# Designing a minibinder against a KH domain-containing protein

The target is a KH domain-containing protein from Verrucomicrobiota, and the sequence may represent just one domain. The site is mostly helical, with hydrophobic side chains bordered by polar and charged ones.

Target sequence: MDAPEALREFLTYVVANLIDHPQQASIAIGHNANGVLVFRVQLAPEDVKHVLGKNGMTASSIRSLLSAAAEKHGVRVNLKIGAVREAAEGDDEGLEAEPIRDSEKASADC

Starting binder, 73 residues: SEEREAIVRFLIKTARIRDKGELSEENIKELEKLAEEVRRAMRKAGREEAGKPFMEVAEEGIELLREKLAELQ

Here is the predicted structure of the unmutated complex.
């Protein structure tokens, strides 16, 4: 299994289950100049708190799990979580963004 | 949802073990139980295949914690 793809699918599954607005969310993946695998999660502003969790504990756990899995595969990772901006600023140029698909989301979640 | 709630409980327990120094056999067993609860919720929702990448990473994380605990003994 390709490690970057497995890590992306892990991140996609967990994020999709925590948010209420998947149509506004995306996960971009790429490598920075140092060869670090970068995941950028963009969320509807109201969903950021759901991914962070109480006292940031949910995000802390997601980072720990991602980092542990990446280390097992010999890959360095960086995870960036933020809100979608109206006029996107090119902060992480060269990343390939892919919206979260409905099949990766728990349906009818209130 | 049941799936979301199970995931959240698993994630919170993971953070407590790592952040608050609660590494013990009892806490790892509880974490394994929470991971199984996530798997059951996936199956109940018909999403077990979609959840496999999460389960694999979760199991790897538990394995790492067990290795760390064994090193302390």

All structures and binding effects here are computed, and would need experiments to confirm them. Each trial changes the best design so far and is compared with it. Residues belong to the binder unless marked as the target's.

## Trial 1: I7L + R47W

I7 packs against target Y13 and N17, which R47 only grazes. What do leucine and tryptophan do here?

Prediction: The modelled interaction gets much weaker. L7 shifts to target V14 and L18, W47 finds no steady partner, and E3 loses its hydrogen bond to target Y13. Either change could be responsible.

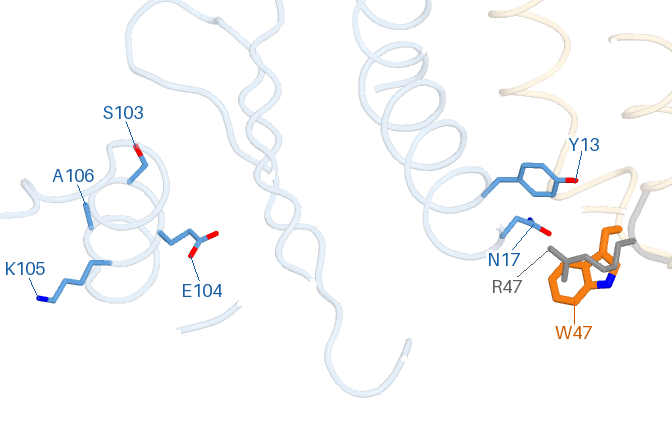
R47W near target Y13, N17 and A106, with the old side chain gray, the new one orange and target residues blue. These views use one predicted model apiece and draw its polar contacts as dashes; the discussion ignores those that don't recur across predictions.

## Trial 2: R16P

R16, in the first helix, rests against target M57. How does proline fare?

Prediction: The modelled interaction weakens. P16 makes no lasting contact, and D19 loses its hydrogen bond to target S60, though others form elsewhere. Proline lacks a backbone NH and may distort the helix.

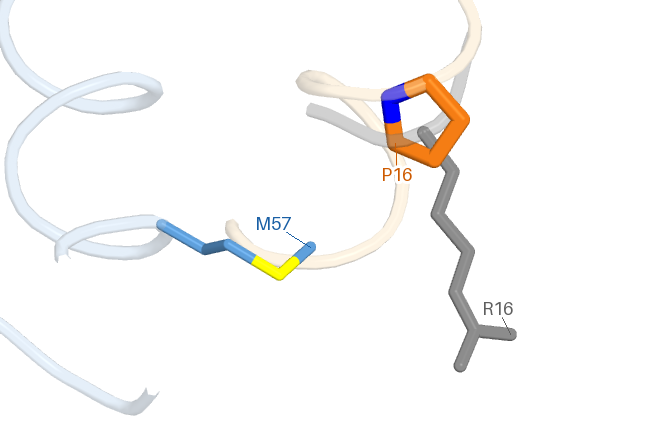
R16P beside target M57.

## Trial 3: A15W + F54E

A15 touches target M57, while F54, in the third helix, packs against target F10, Y13 and V14. What follows from adding bulk at one and charge at the other?

Prediction: The modelled interaction becomes far weaker, with no reliable binding arrangement. Crowding at 15 or charge against a hydrophobic patch could explain it.

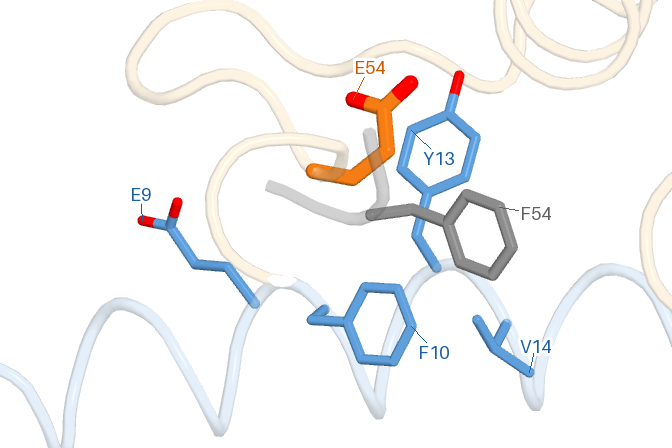
F54E with target E9, F10, Y13 and V14.

## Trial 4: F54W

How does a larger ring suit F54's patch of target F10, Y13 and V14?

Prediction: The modelled interaction is much weaker. W54 touches the same three residues, so contacts alone do not explain the loss. Its larger ring may fit poorly.

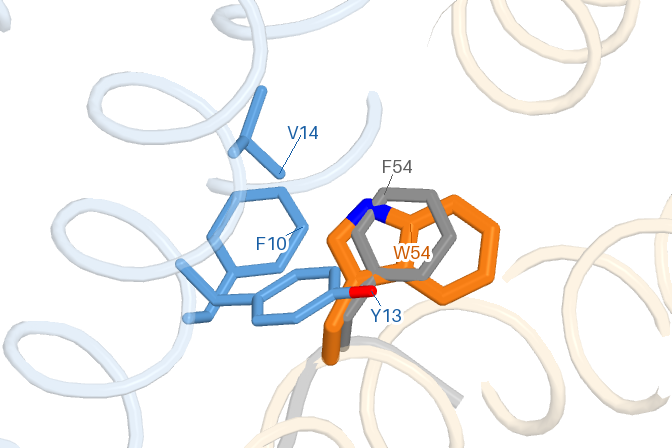
F54W against target F10, Y13 and V14.

## Trial 5: F54E

What happens when glutamate, on its own, replaces the ring facing target F10, Y13 and V14?

Prediction: The modelled interaction weakens sharply, and the binder's placement is uncertain. This change alone is enough for a loss like trial 3's, probably because burying a carboxylate is costly.

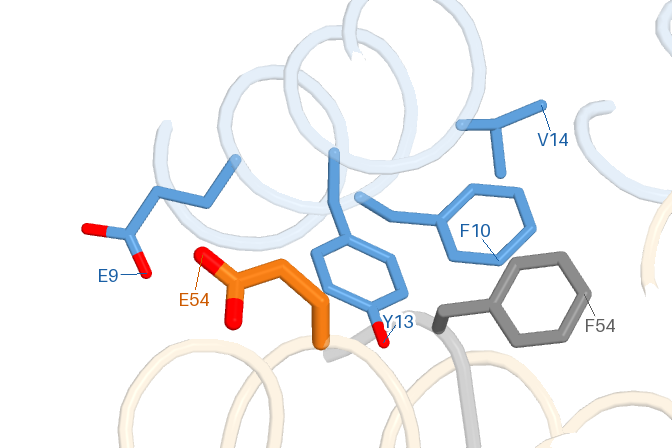
F54E near target E9, F10, Y13 and V14.

## Trial 6: L11Y

L11 packs against target T58, S61 and I62, and its backbone hydrogen-bonds to that serine. What does tyrosine do?

Prediction: A far weaker modelled interaction results, without a dependable docking position. The space may be too tight for a rigid, polar-tipped ring.

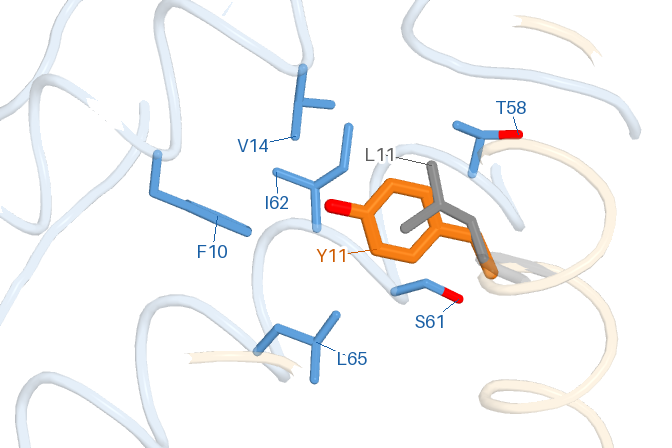
L11Y among target T58, S61, I62 and L65.

## Trial 7: F54M + L64Y

F54 covers target F10, Y13 and V14, and L64 just brushes target A68. How do methionine and tyrosine compare?

Prediction: The modelled interaction is about the same, so neither change is kept. M54 holds the same partners, suggesting that a flexible hydrophobic chain can serve. Y64 packs on target A68, E71 and K72 and hydrogen-bonds to the glutamate, but losses along the first helix may offset this.

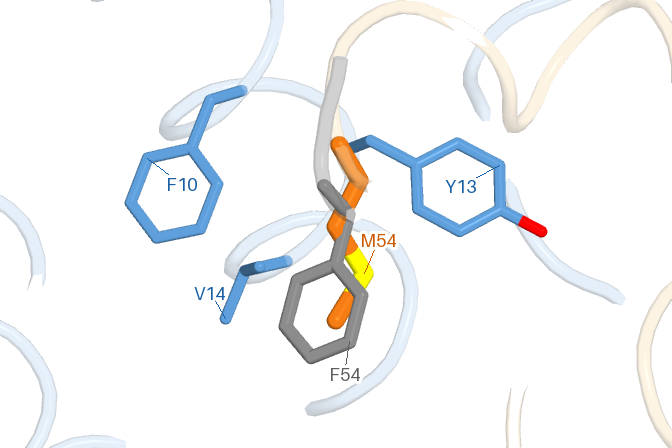
F54M against target F10, Y13 and V14.

## Trial 8: I7L + R47K

I7 lies against target Y13 and N17, with R47 at their fringe. What if leucine is paired with lysine?

Prediction: Little changes in the modelled interaction, and the pair is set aside. L7 again moves to target V14 and L18, while K47 hydrogen-bonds to target N17. This points to tryptophan as the likelier problem in trial 1.

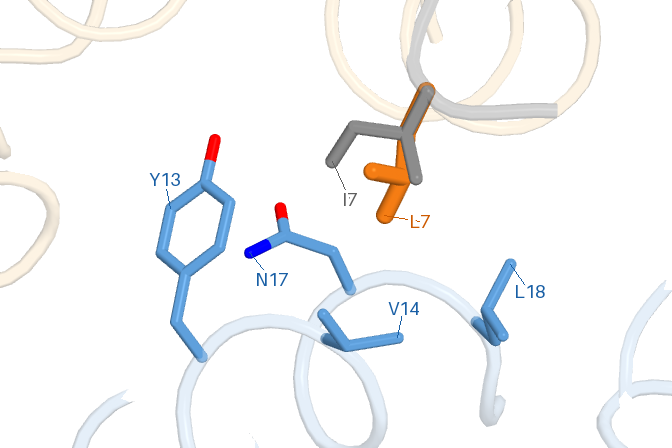
I7L with target Y13, V14, N17 and L18.

## Trial 9: R4Y + E60H

R4 hydrogen-bonds to the backbone of target N17 and I19, packs on target L18 and forms a salt bridge with target D20. E60 leans on target K72. What do two rings do instead?

Prediction: The modelled interaction gets much weaker. H60 touches target A68 and K72, while Y4 keeps only target L18. The lost polar bonds are a plausible cause.

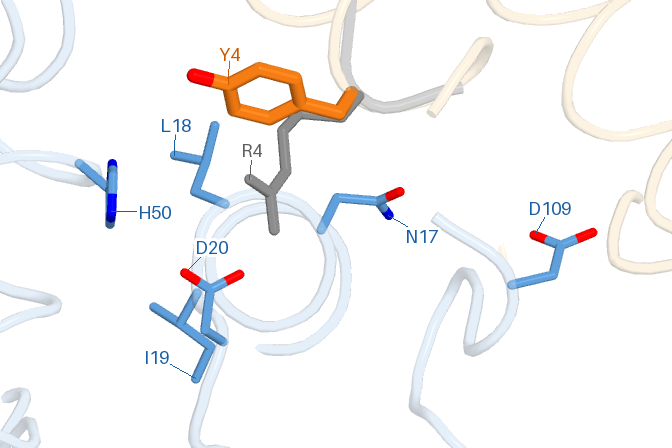
R4Y near target N17, L18, I19 and D20.

## Trial 10: E3Y + E60D

E3 hydrogen-bonds to target Y13 and touches target N17, while E60 contacts target K72. How do tyrosine and aspartate fare?

Prediction: The modelled interaction turns far weaker. Y3 retains target N17 but loses the hydrogen bond. D60 gains one to target H73, and the first helix's packing shifts. The two effects cannot be separated.

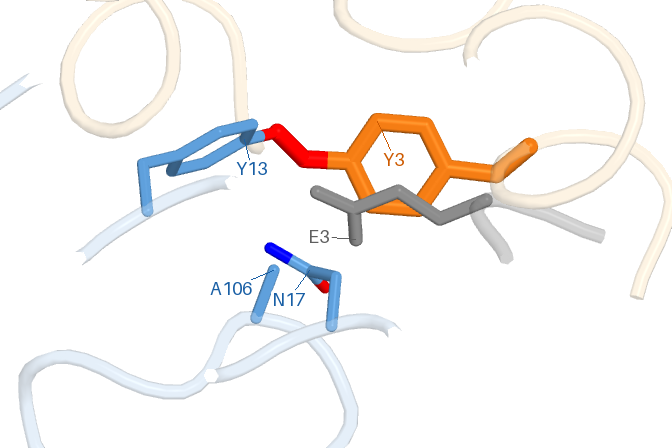
E3Y near target Y13, N17 and A106.

## Trial 11: R4H

R4 engages target N17 through D20. What does histidine alone do?

Prediction: The modelled interaction is weaker. H4 touches only target L18. Shorter and mostly neutral, it seems unable to replace arginine's polar bonds.

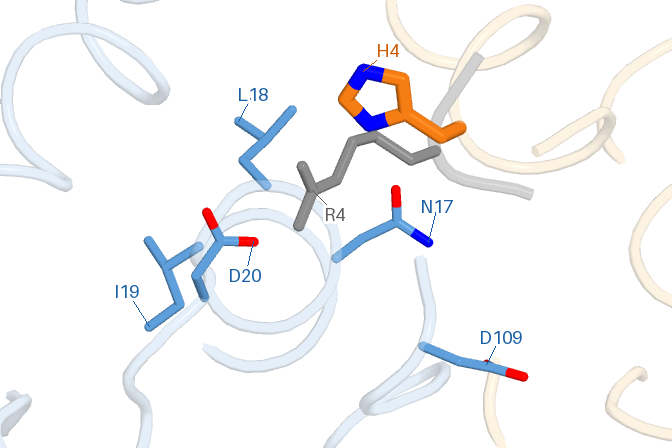
R4H near target N17, L18, I19 and D20.

## Trial 12: R4Q

How does glutamine manage R4's contacts with that same target stretch, N17 through D20?

Prediction: The modelled interaction weakens greatly. Q4 keeps the backbone hydrogen bond to target N17 but loses the other partners. All three replacements suggest that arginine's reach and charge matter.

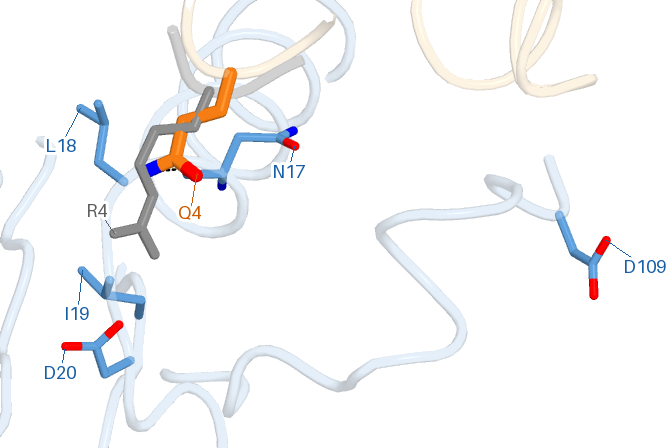
R4Q near target N17, L18, I19 and D20.

## Trial 13: E3D + R18Q

E3 bonds to target Y13, and R18 packs on target S64. What comes of shortening both?

Prediction: The modelled interaction gets weaker. Q18 hydrogen-bonds to target S64, but D3 hardly reaches target Y13 or N17. The right charge may be insufficient without the length.

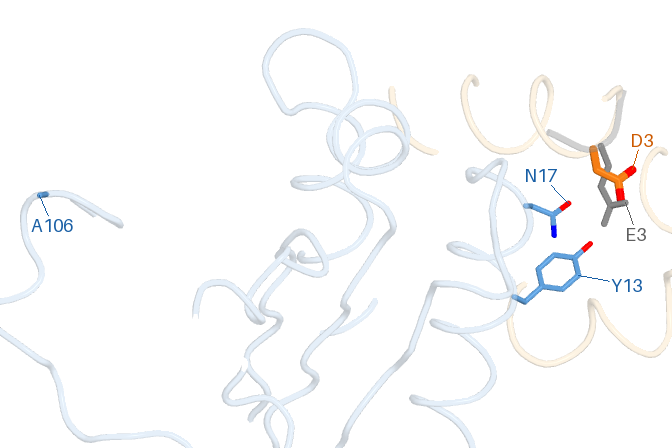
E3D near target Y13, N17 and A106.

## Trial 14: E3K

What does reversing the charge do where E3 meets target Y13 and N17?

Prediction: The modelled interaction is far weaker. K3 contacts target C110 instead, and R4 loses its bond to target I19. Lysine cannot accept a hydrogen bond from tyrosine, which may explain the loss.

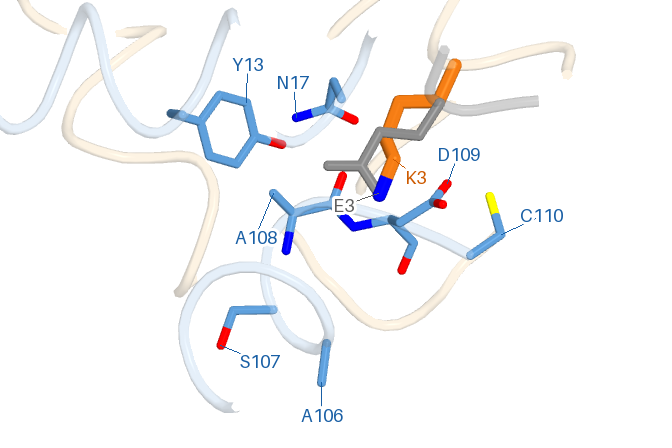
K3 replacing E3, with target Y13, N17 and C110.

## Trial 15: V57A

V57, in the third helix, packs against target F10, L65 and A69. What does a smaller side chain do?

Prediction: The modelled interaction gets stronger, and V57A is carried forward. A57 touches only target F10, but binder F10 now reaches target L65 and E60 meets target A68. Removing bulk may let the helices settle closer.

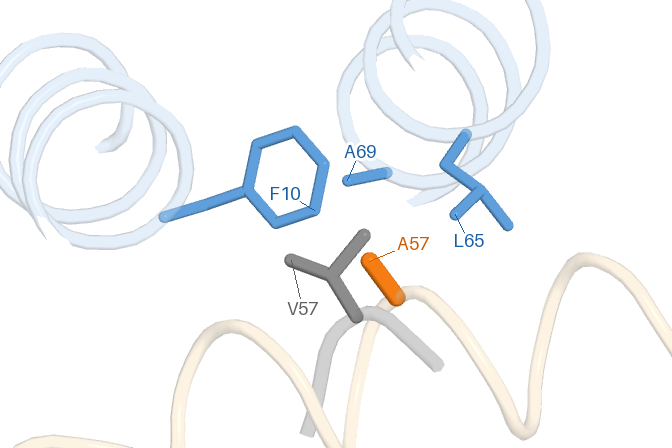
V57A with target F10, L65 and A69.

## Trial 16: R18Y + L64V

In the V57A design, R18 touches target S64 and L64 touches target A68. How do tyrosine and valine compare?

Prediction: The modelled interaction holds roughly level, and neither is retained. Both keep their partners. E63 gains a salt bridge to target K72 while R47 leaves target A106, possibly an even trade.

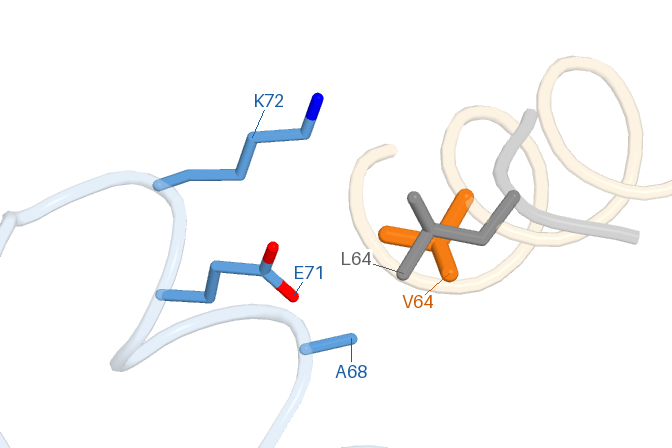
L64V beside target A68, E71 and K72.

## Trial 17: T14F + R18Y

T14 rests on target S61, and R18 on target S64. What happens with aromatic rings one helical turn apart?

Prediction: The modelled interaction strengthens, and both changes join V57A. F14 covers target S64, L65 and A68, and Y18 meets target S64 and A68. D19 now hydrogen-bonds to target S64, though R4 loses its bonds to target I19 and D20. The rings probably bury more surface. Trial 16 hints that F14 matters more, but it is never tested alone.

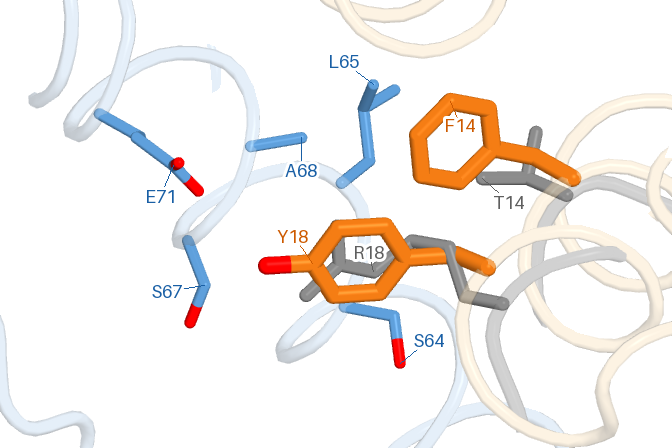
T14F + R18Y against target S64, L65 and A68, with the old binder laid onto the new pose.

## Trial 18: E3I + A58S

E3 still hydrogen-bonds to target Y13, and A58 skims target L65. What does exchanging polar and nonpolar character do?

Prediction: A weaker modelled interaction follows. I3 and S58 make only glancing contact, and R47 lets go of target E104 and A106. The missing bond to target Y13 is again a likely contributor.

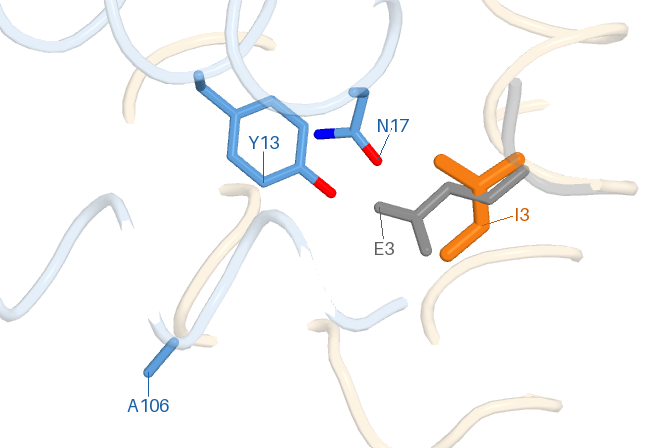
E3I near target Y13, N17 and A106.

## Trial 19: D19K + A57M

D19 hydrogen-bonds to target S64, and A57 touches target F10. How do two longer side chains fare?

Prediction: The modelled interaction weakens. K19 bonds to target S60, and binder M57 spreads over target A6, L7, F10, L65 and A69. However, binder F10 loses target L65, and L11 loses target S61 and I62. Methionine may prop the helices apart, though lysine could contribute.

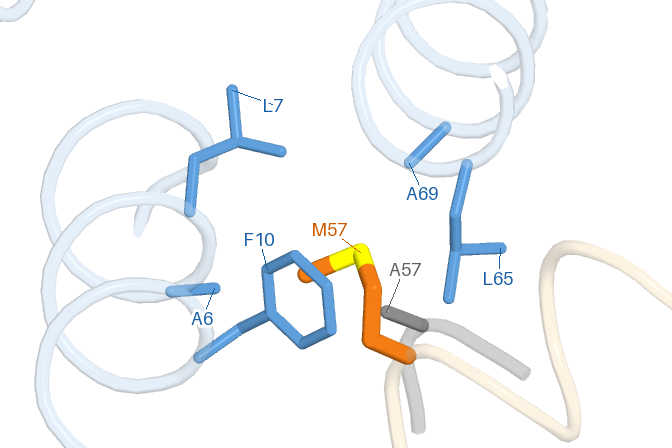
A57M among target A6, L7, F10, L65 and A69.

## What this target wants from a binder

The best design overall comes from trial 17 and carries T14F + R18Y + V57A. Its modelled interaction is much stronger than the starting binder's, and its interface is predicted with confidence.

Final sequence: SEEREAIVRFLIKFARIYDKGELSEENIKELEKLAEEVRRAMRKAGREEAGKPFMEAAEEGIELLREKLAELQ

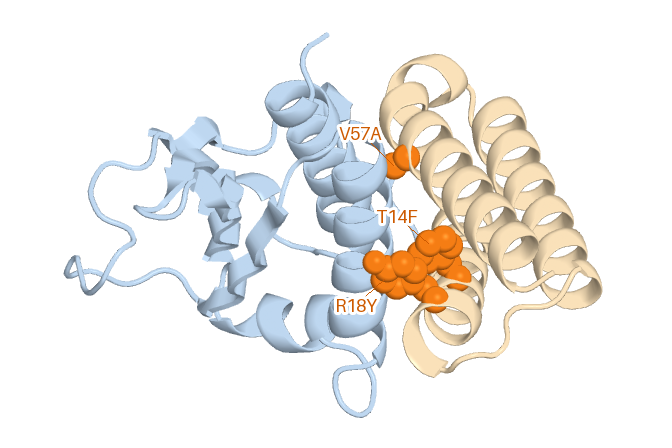
The final complex, with the target pale blue, the binder pale orange and side chains that differ from the start as orange spheres.

The predictions favor a closely fitted hydrophobic center. This means leucine at 11 against target S61, I62 and L65, phenylalanine or perhaps methionine at 54 against target F10, Y13 and V14, and small alanine at 57. Aromatic rings at 14 and 18, taken together, suit the target helix around S64 and A68.

At the edge, they favor long polar side chains. Glutamate at 3 bonds to target Y13, and arginine at 4 bonds to the backbone of target N17, pairing with target D109 in the final model.

They argue against tyrosine at 11, tryptophan or glutamate at 54, proline at 16, and the tested replacements at 3 and 4. Bulk at 47 and 57 is also suspect, since extra size helps in these models only where there seems to be room for it.